# A nanobody against anthranilate phosphoribosyltransferase

The target was anthranilate phosphoribosyltransferase from Halobacteria, possibly just one domain of it.

Target sequence: MTDAYVHISAESTSVLHAAREVAEIEEVTSAHVVTGEYDVIAQIELDNPDGLPHVVAEKIQNAPPVEGTMTSVAYEAE

Starting nanobody, numbered sequentially along the chain: EVQLVESGGGVVQPGGSLRLSCAASGSISSINIMAWYRQAPGKQRELVALIDDSGYINSADSVKGRFTISRVNAKDTVYLQMNSLRPEDTALYYCYMSIGRGGYYYDYWGQGTLVTVSS

The predicted pose of the binder on its target:
């Protein structure tokens, strides 16, 4: 079950590399190159939802080709 | 709009100290993560130190024991005390904040403040 979607911007020549680096992160269940305002969308699953900002800061933002992120917290419909 | 304003960079000799500060302005809800990253010329950006809203700290091994991150929530401000500076600490230092609002986390970056460690 997806707990969050992280929207990722990357250096224009490195989008595919960014997607591959992000996909290697343990909490990332998938990463896709997308069209639109962002370059990659990552799906996140966490044991503890409070850890989401740490995953983004320590792992996703720390991946070499990643330039920025915006994270949407996902909630199950009842 | 949230803006991060950094200060405290400069030129210092090896073994010296600097204190970086970064304050957030604008419509602030809650700041989950405050952090410092750095980028040396020709290198990738790296996390230097991070502090969360519970007081948990994560620092890069290369700076442990020398750099101390702290935050003052009433001022929406993060500090980096840098002691025992080495030439390899020369970099552009970026303030970062993750701010939660309405089911989203927004990432904000400062413009960077230059730290040069040279004899």

Every structure and outcome here was computed, and none was checked by experiment.

## CDR1 and CDR3 at the target's helix

We began with N32W in the binder's CDR1, where the asparagine rested against the target's P53. Predicted affinity decreased relative to the starting design. The tryptophan reached the target's L52, P53, V56 and T71, but the binder's R45 lost hydrogen bonds to the target's Q61 and V66. Making room for the ring may have shifted the binder at a cost elsewhere.

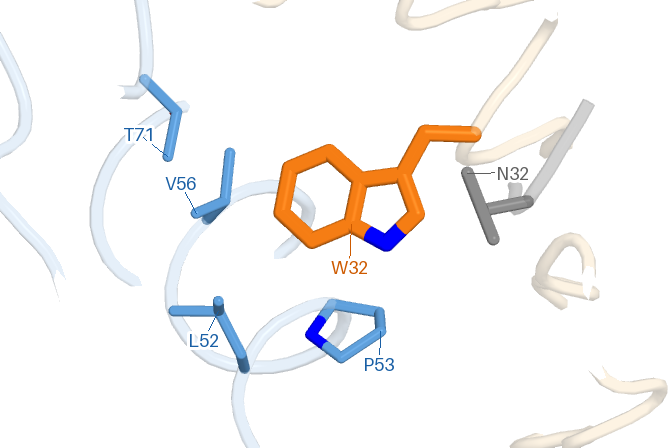
N32W beside the target's L52, P53, V56 and T71, with the old side chain gray, the new one orange and target residues blue. In every panel, a dashed line is a polar contact in that particular model; the text goes by what most predictions agree on, which may be fewer bonds.

The next candidate paired N32S with S98I in CDR3. The old asparagine lay on the target's P53, which the old serine only grazed. The effect on the binder's modelled hold? Tighter, and both swaps were carried forward. S32 stayed on P53, while I98 settled against the target's P53, V56 and A57. A branched hydrocarbon suits that nonpolar patch and probably helped, though the swaps were not tested separately.

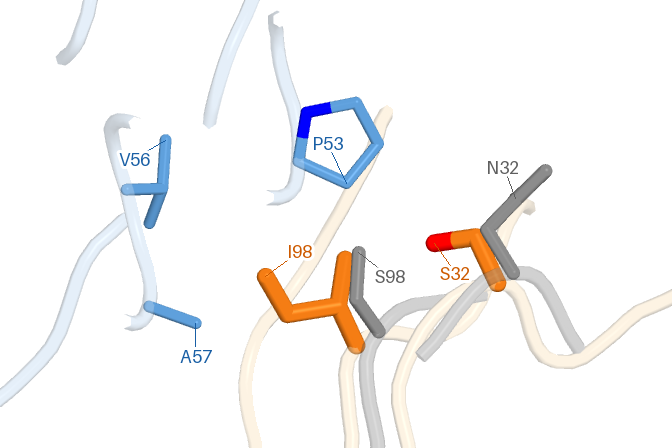
S98I and N32S with the target's P53, V56 and A57.

Then came S32Y, N58D and D107G. The binder's S32 touched the target's P53, its N58 in CDR2 hydrogen-bonded to the target's E58, and its D107 in CDR3 bonded to the target's Q61 and T69. Predicted binding went far down against the best design so far. No reliable pose emerged, so the cause was uncertain, although an aspartate facing the target's E58 would invite repulsion.

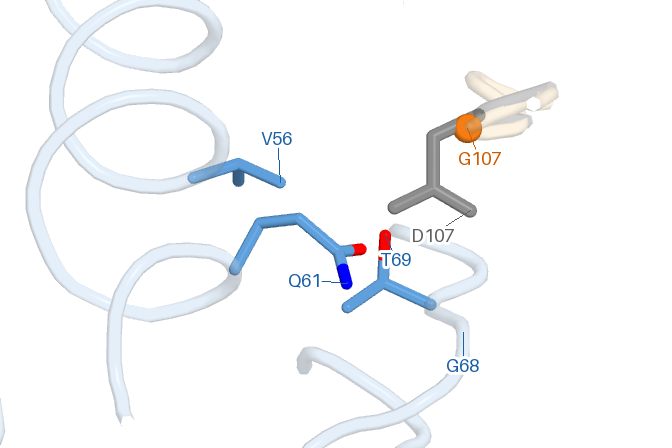
D107G with the target's V56, Q61, G68 and T69.

Another candidate combined D107G with I98S, replacing the aspartate that held the target's Q61 and T69 and the isoleucine on its helix. Computed affinity decreased. The binder's G107 kept only a backbone bond to T69, and S98 found no steady partner. Uncovering the nonpolar patch and removing the aspartate's side chain could both have contributed.

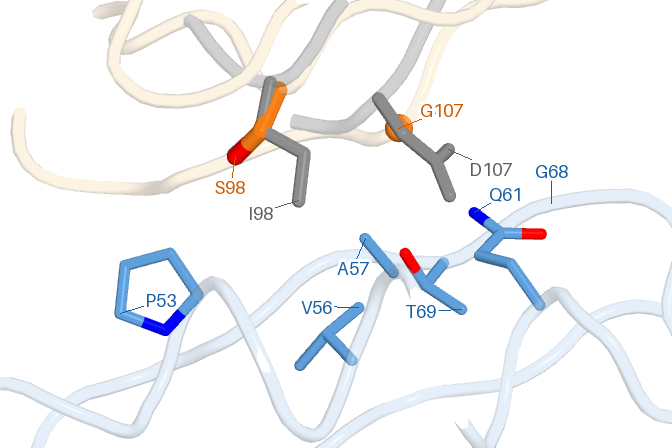
D107G and I98S with the target's P53, V56, A57, Q61, G68 and T69.

## CDR2 and the aromatic residues of CDR3

Now consider N58E, Y96I and Y106F. On the target, the asparagine bonded to E58, Y96 covered A57 and Q61, and Y106 lay on M70. The predicted hold became much looser. The binder's new glutamate sat close to the target's E58, like charge against like, and I96 kept Q61 but lost A57. Since F106 still met M70, the first two swaps were the likelier culprits.

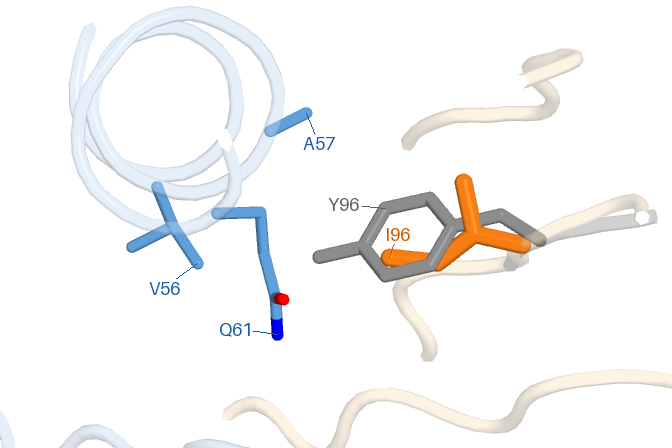
Y96I with the target's V56, A57 and Q61.

Y56Q, Y105M and D107N followed. The binder's Y56 leaned on the target's H54, Y105 paired backbones with the target's T71, and D107 bonded to its Q61 and T69. Modelled binding went down. Q56 had no lasting contact, and N107 held T69 but let go of Q61. M105 preserved the backbone pairing and touched the target's L52. The lost contacts may have outweighed that addition, but no single swap could be blamed.

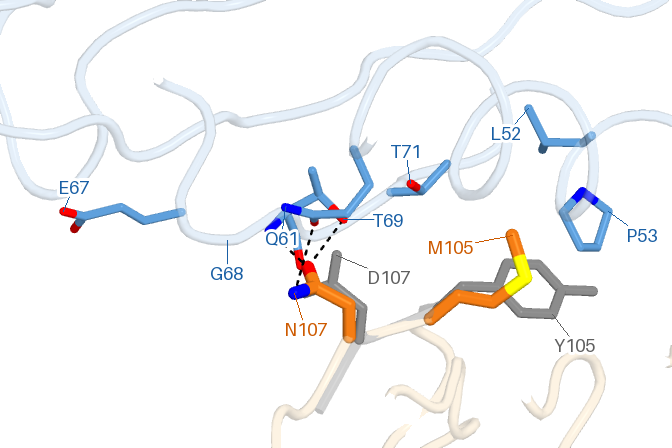
D107N and Y105M with the target's L52, P53, Q61, G68, T69 and T71.

The next swaps were S32E, N58Y and I98R, at binder residues that met the target's P53, its E58 and its P53, V56 and A57 patch, respectively. Predicted affinity decreased sharply, and the complex could not be modelled with confidence. One plausible reason was the cost of burying charges, especially arginine, against a nonpolar surface.

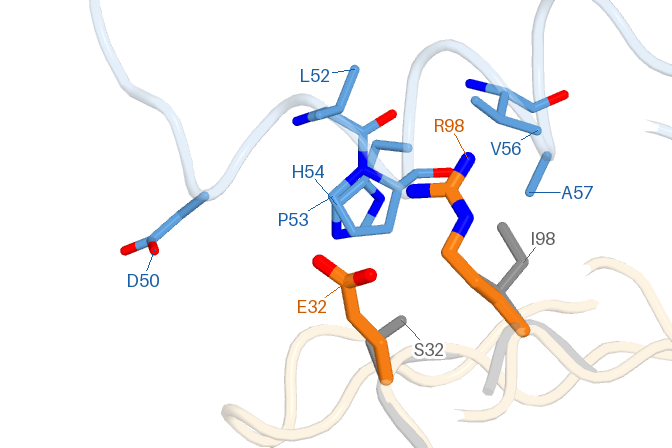
I98R and S32E, laid onto the earlier design's pose, with the target's D50, L52, P53, H54, V56 and A57.

Y96D and Y105F changed the tyrosine covering the target's A57 and Q61 and the one paired with its T71. The computed hold was looser. F105 kept the pairing and touched the target's L52 and V73, but D96 scarcely reached Q61, and the binder's N58 and D107 each lost a hydrogen bond. As with isoleucine earlier, a smaller residue at 96 left A57 behind, which suggested that the ring's reach mattered.

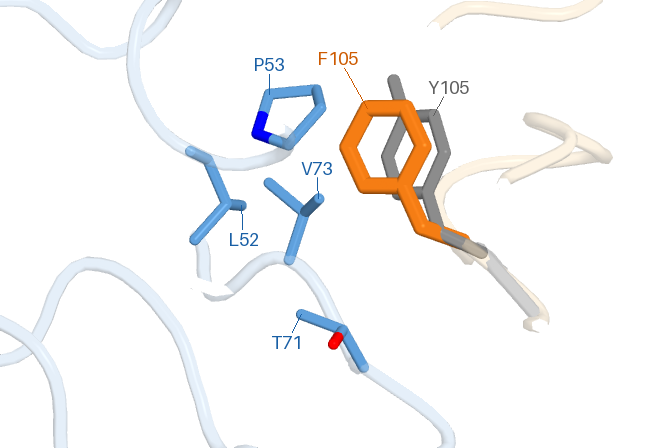
Y105F with the target's L52, P53, T71 and V73.

With S32N and N58R, the old residues were the serine on the target's P53 and the asparagine bonded to its E58. Predicted binding was roughly flat, so neither swap was kept. N32 still touched P53, and the binder's R58 formed a salt bridge with the target's E58. An exposed ion pair must compete with water, and may have been worth little more than the bond it replaced.

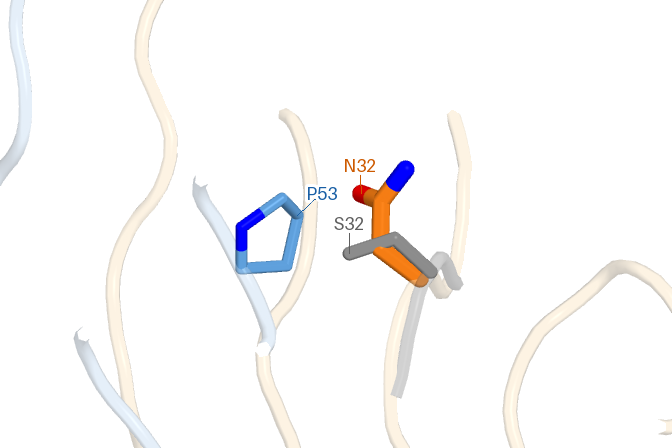
S32N beside the target's P53.

## Along the target's strand and beside H54

Y106R came alone, replacing the CDR3 tyrosine that rested on the target's M70. Predicted affinity increased, and this became the best design so far. Yet R106 only brushed the target's T69 and M70, and the binder's Y104 lost touch with the target's S72. The contacts did not explain the gain, though a positive charge might have suited this acidic target.

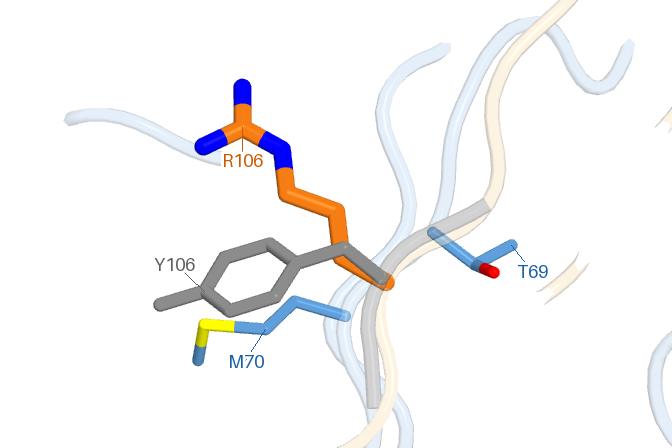
Y106R with the target's T69 and M70.

On that background came D107S, at the aspartate that bonded to the target's Q61 and T69 and lay against G68. The modelled hold grew far looser. The serine kept hydrogen bonds to T69 but gave up Q61 and G68, while the binder's Y96 picked up a bond to Q61. The aspartate's wider reach apparently mattered in this setting.

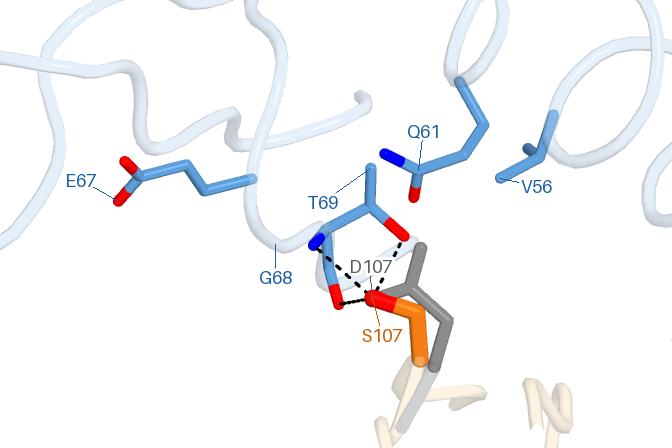
D107S with the target's V56, Q61, E67, G68 and T69.

Y56T replaced the CDR2 ring that leaned on the target's H54. Computed binding stayed about level, and the tyrosine was retained. The threonine made no consistent contact, so that ring probably contributed little. By extension, Y56Q was unlikely to have driven the earlier loss.

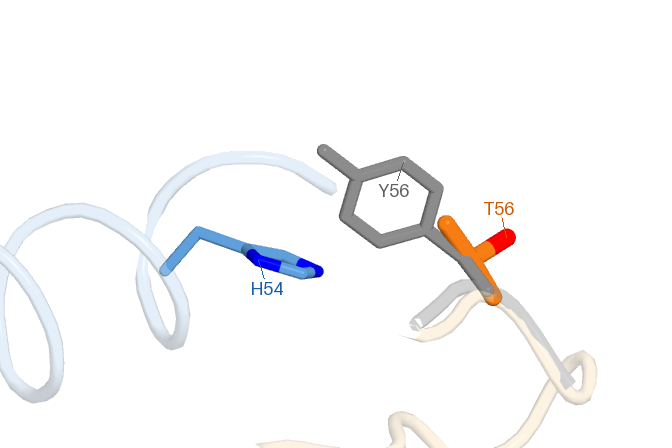
Y56T beside the target's H54.

R106E and D107R reversed two neighbouring binder charges. The arginine had skimmed the target's T69 and M70, and the aspartate had bonded to its Q61 and T69. Predicted affinity decreased greatly, with no trustworthy pose to inspect. A long arginine at 107 may have crowded the place where the two backbones met.

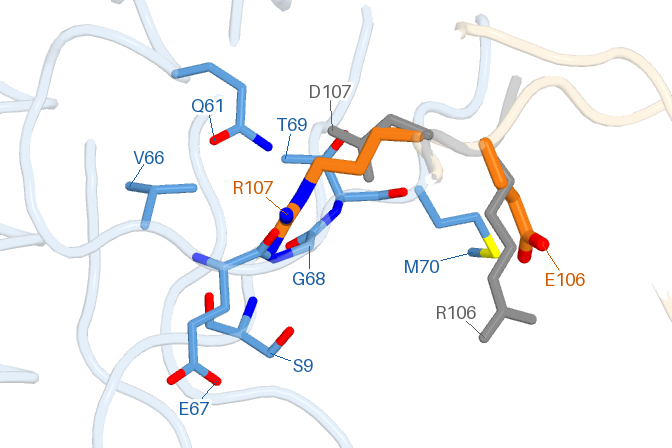
D107R and R106E, laid onto the earlier design's pose, with the target's Q61, V66, E67, G68, T69 and M70.

## Between the target's helix and strand

Next were S32W, R106Y and D107S. On the target, S32 touched P53, R106 grazed T69 and M70, and D107 held Q61, G68 and T69. The predicted hold was tighter, and all three swaps were carried forward. W32 spanned the target's L52, P53, T71 and V73, Y106 returned to M70, and S107 bonded to the backbone of T69.

Remember that tryptophan at 32 and serine at 107 had each lowered predicted binding when introduced alone. This time the ring had I98 nearby, and it reached the target's V73 rather than V56. That different seating may have made the aspartate dispensable, but no swap could take the credit by itself.

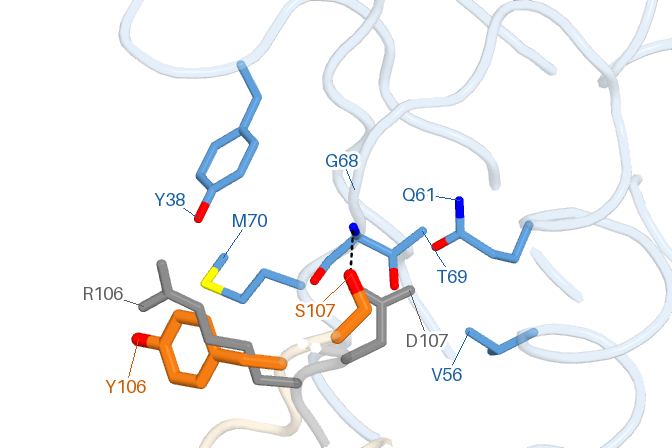
D107S and R106Y with the target's Y38, V56, Q61, G68, T69 and M70.

L50F, Y105N and Y106L then altered the binder's CDR2 leucine on the target's E58, the tyrosine on its T71 and V73, and the tyrosine on its M70. Modelled binding went far down, and no dependable pose was found. Position 106 had already accepted arginine, so a polar residue at 105 or extra bulk at 50 seemed the more likely trouble.

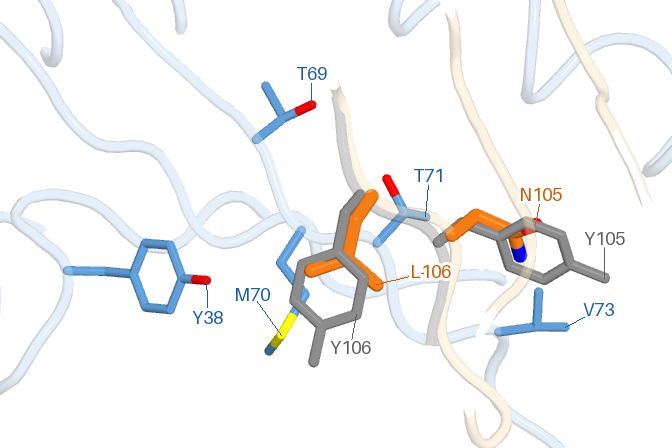
Y105N and Y106L with the target's Y38, T69, M70, T71 and V73.

W32N, I98V and S107D changed the ring bridging the target's helix and strand, the isoleucine on its V56 and A57, and the serine bonded to its T69. Predicted affinity decreased steeply. D107 regained the target's Q61 and G68, but N32 and V98 each touched only P53, and the binder's Y105 slipped off the target's V73. The restored polar bonds probably could not make up for so much lost packing.

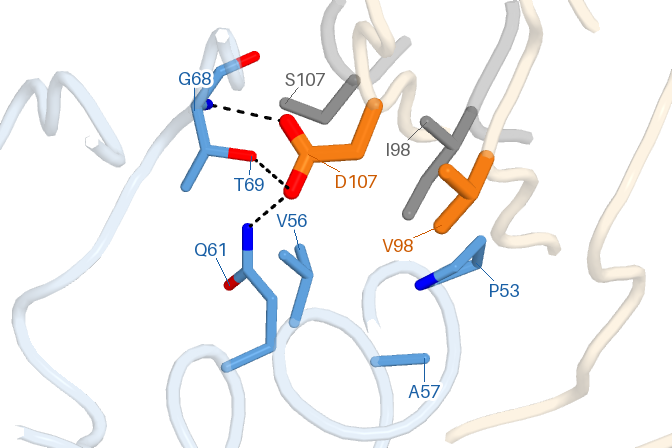
S107D and I98V with the target's P53, V56, A57, Q61, G68 and T69.

## What the target wants

The best design overall came from the S32W, R106Y and D107S candidate. It differed from the start by N32W, S98I and D107S, and was predicted to bind far better, with a confidently modelled interface.

Its sequence: EVQLVESGGGVVQPGGSLRLSCAASGSISSIWIMAWYRQAPGKQRELVALIDDSGYINSADSVKGRFTISRVNAKDTVYLQMNSLRPEDTALYYCYMIIGRGGYYYSYWGQGTLVTVSS

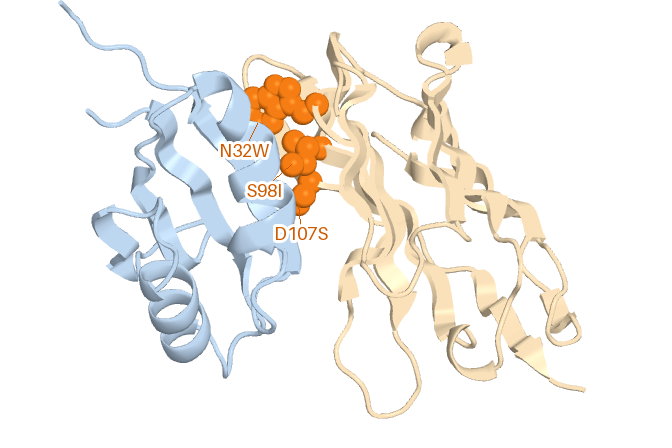
The whole final complex, with the target pale blue, the binder pale orange and the side chains that differ from the start as orange spheres.

The predictions favored nonpolar cover for the target's helix and neighbouring strand: isoleucine at binder position 98 on V56 and A57, tyrosine at 96 on A57 and Q61, and, in the right company, tryptophan at 32 across L52, P53, T71 and V73. The best design also paired the backbones of binder residues 105 and 107 with the target's T71 and T69, with tyrosine at 105 lying on V73. Aspartate was preferred at 107 until serine arrived together with W32 and Y106.

There was more freedom at binder position 56, and at 106, where tyrosine or arginine could serve. Position 58 appeared to accept asparagine or arginine opposite the target's E58. Judging largely from combined swaps, the predictions argued against an acid at 58, charged or smaller residues at 96 and 98, and glycine or arginine at 107. Above all, they favored weighing positions 32, 98, 106 and 107 together, because a swap that hurt on one background belonged to the best design on another.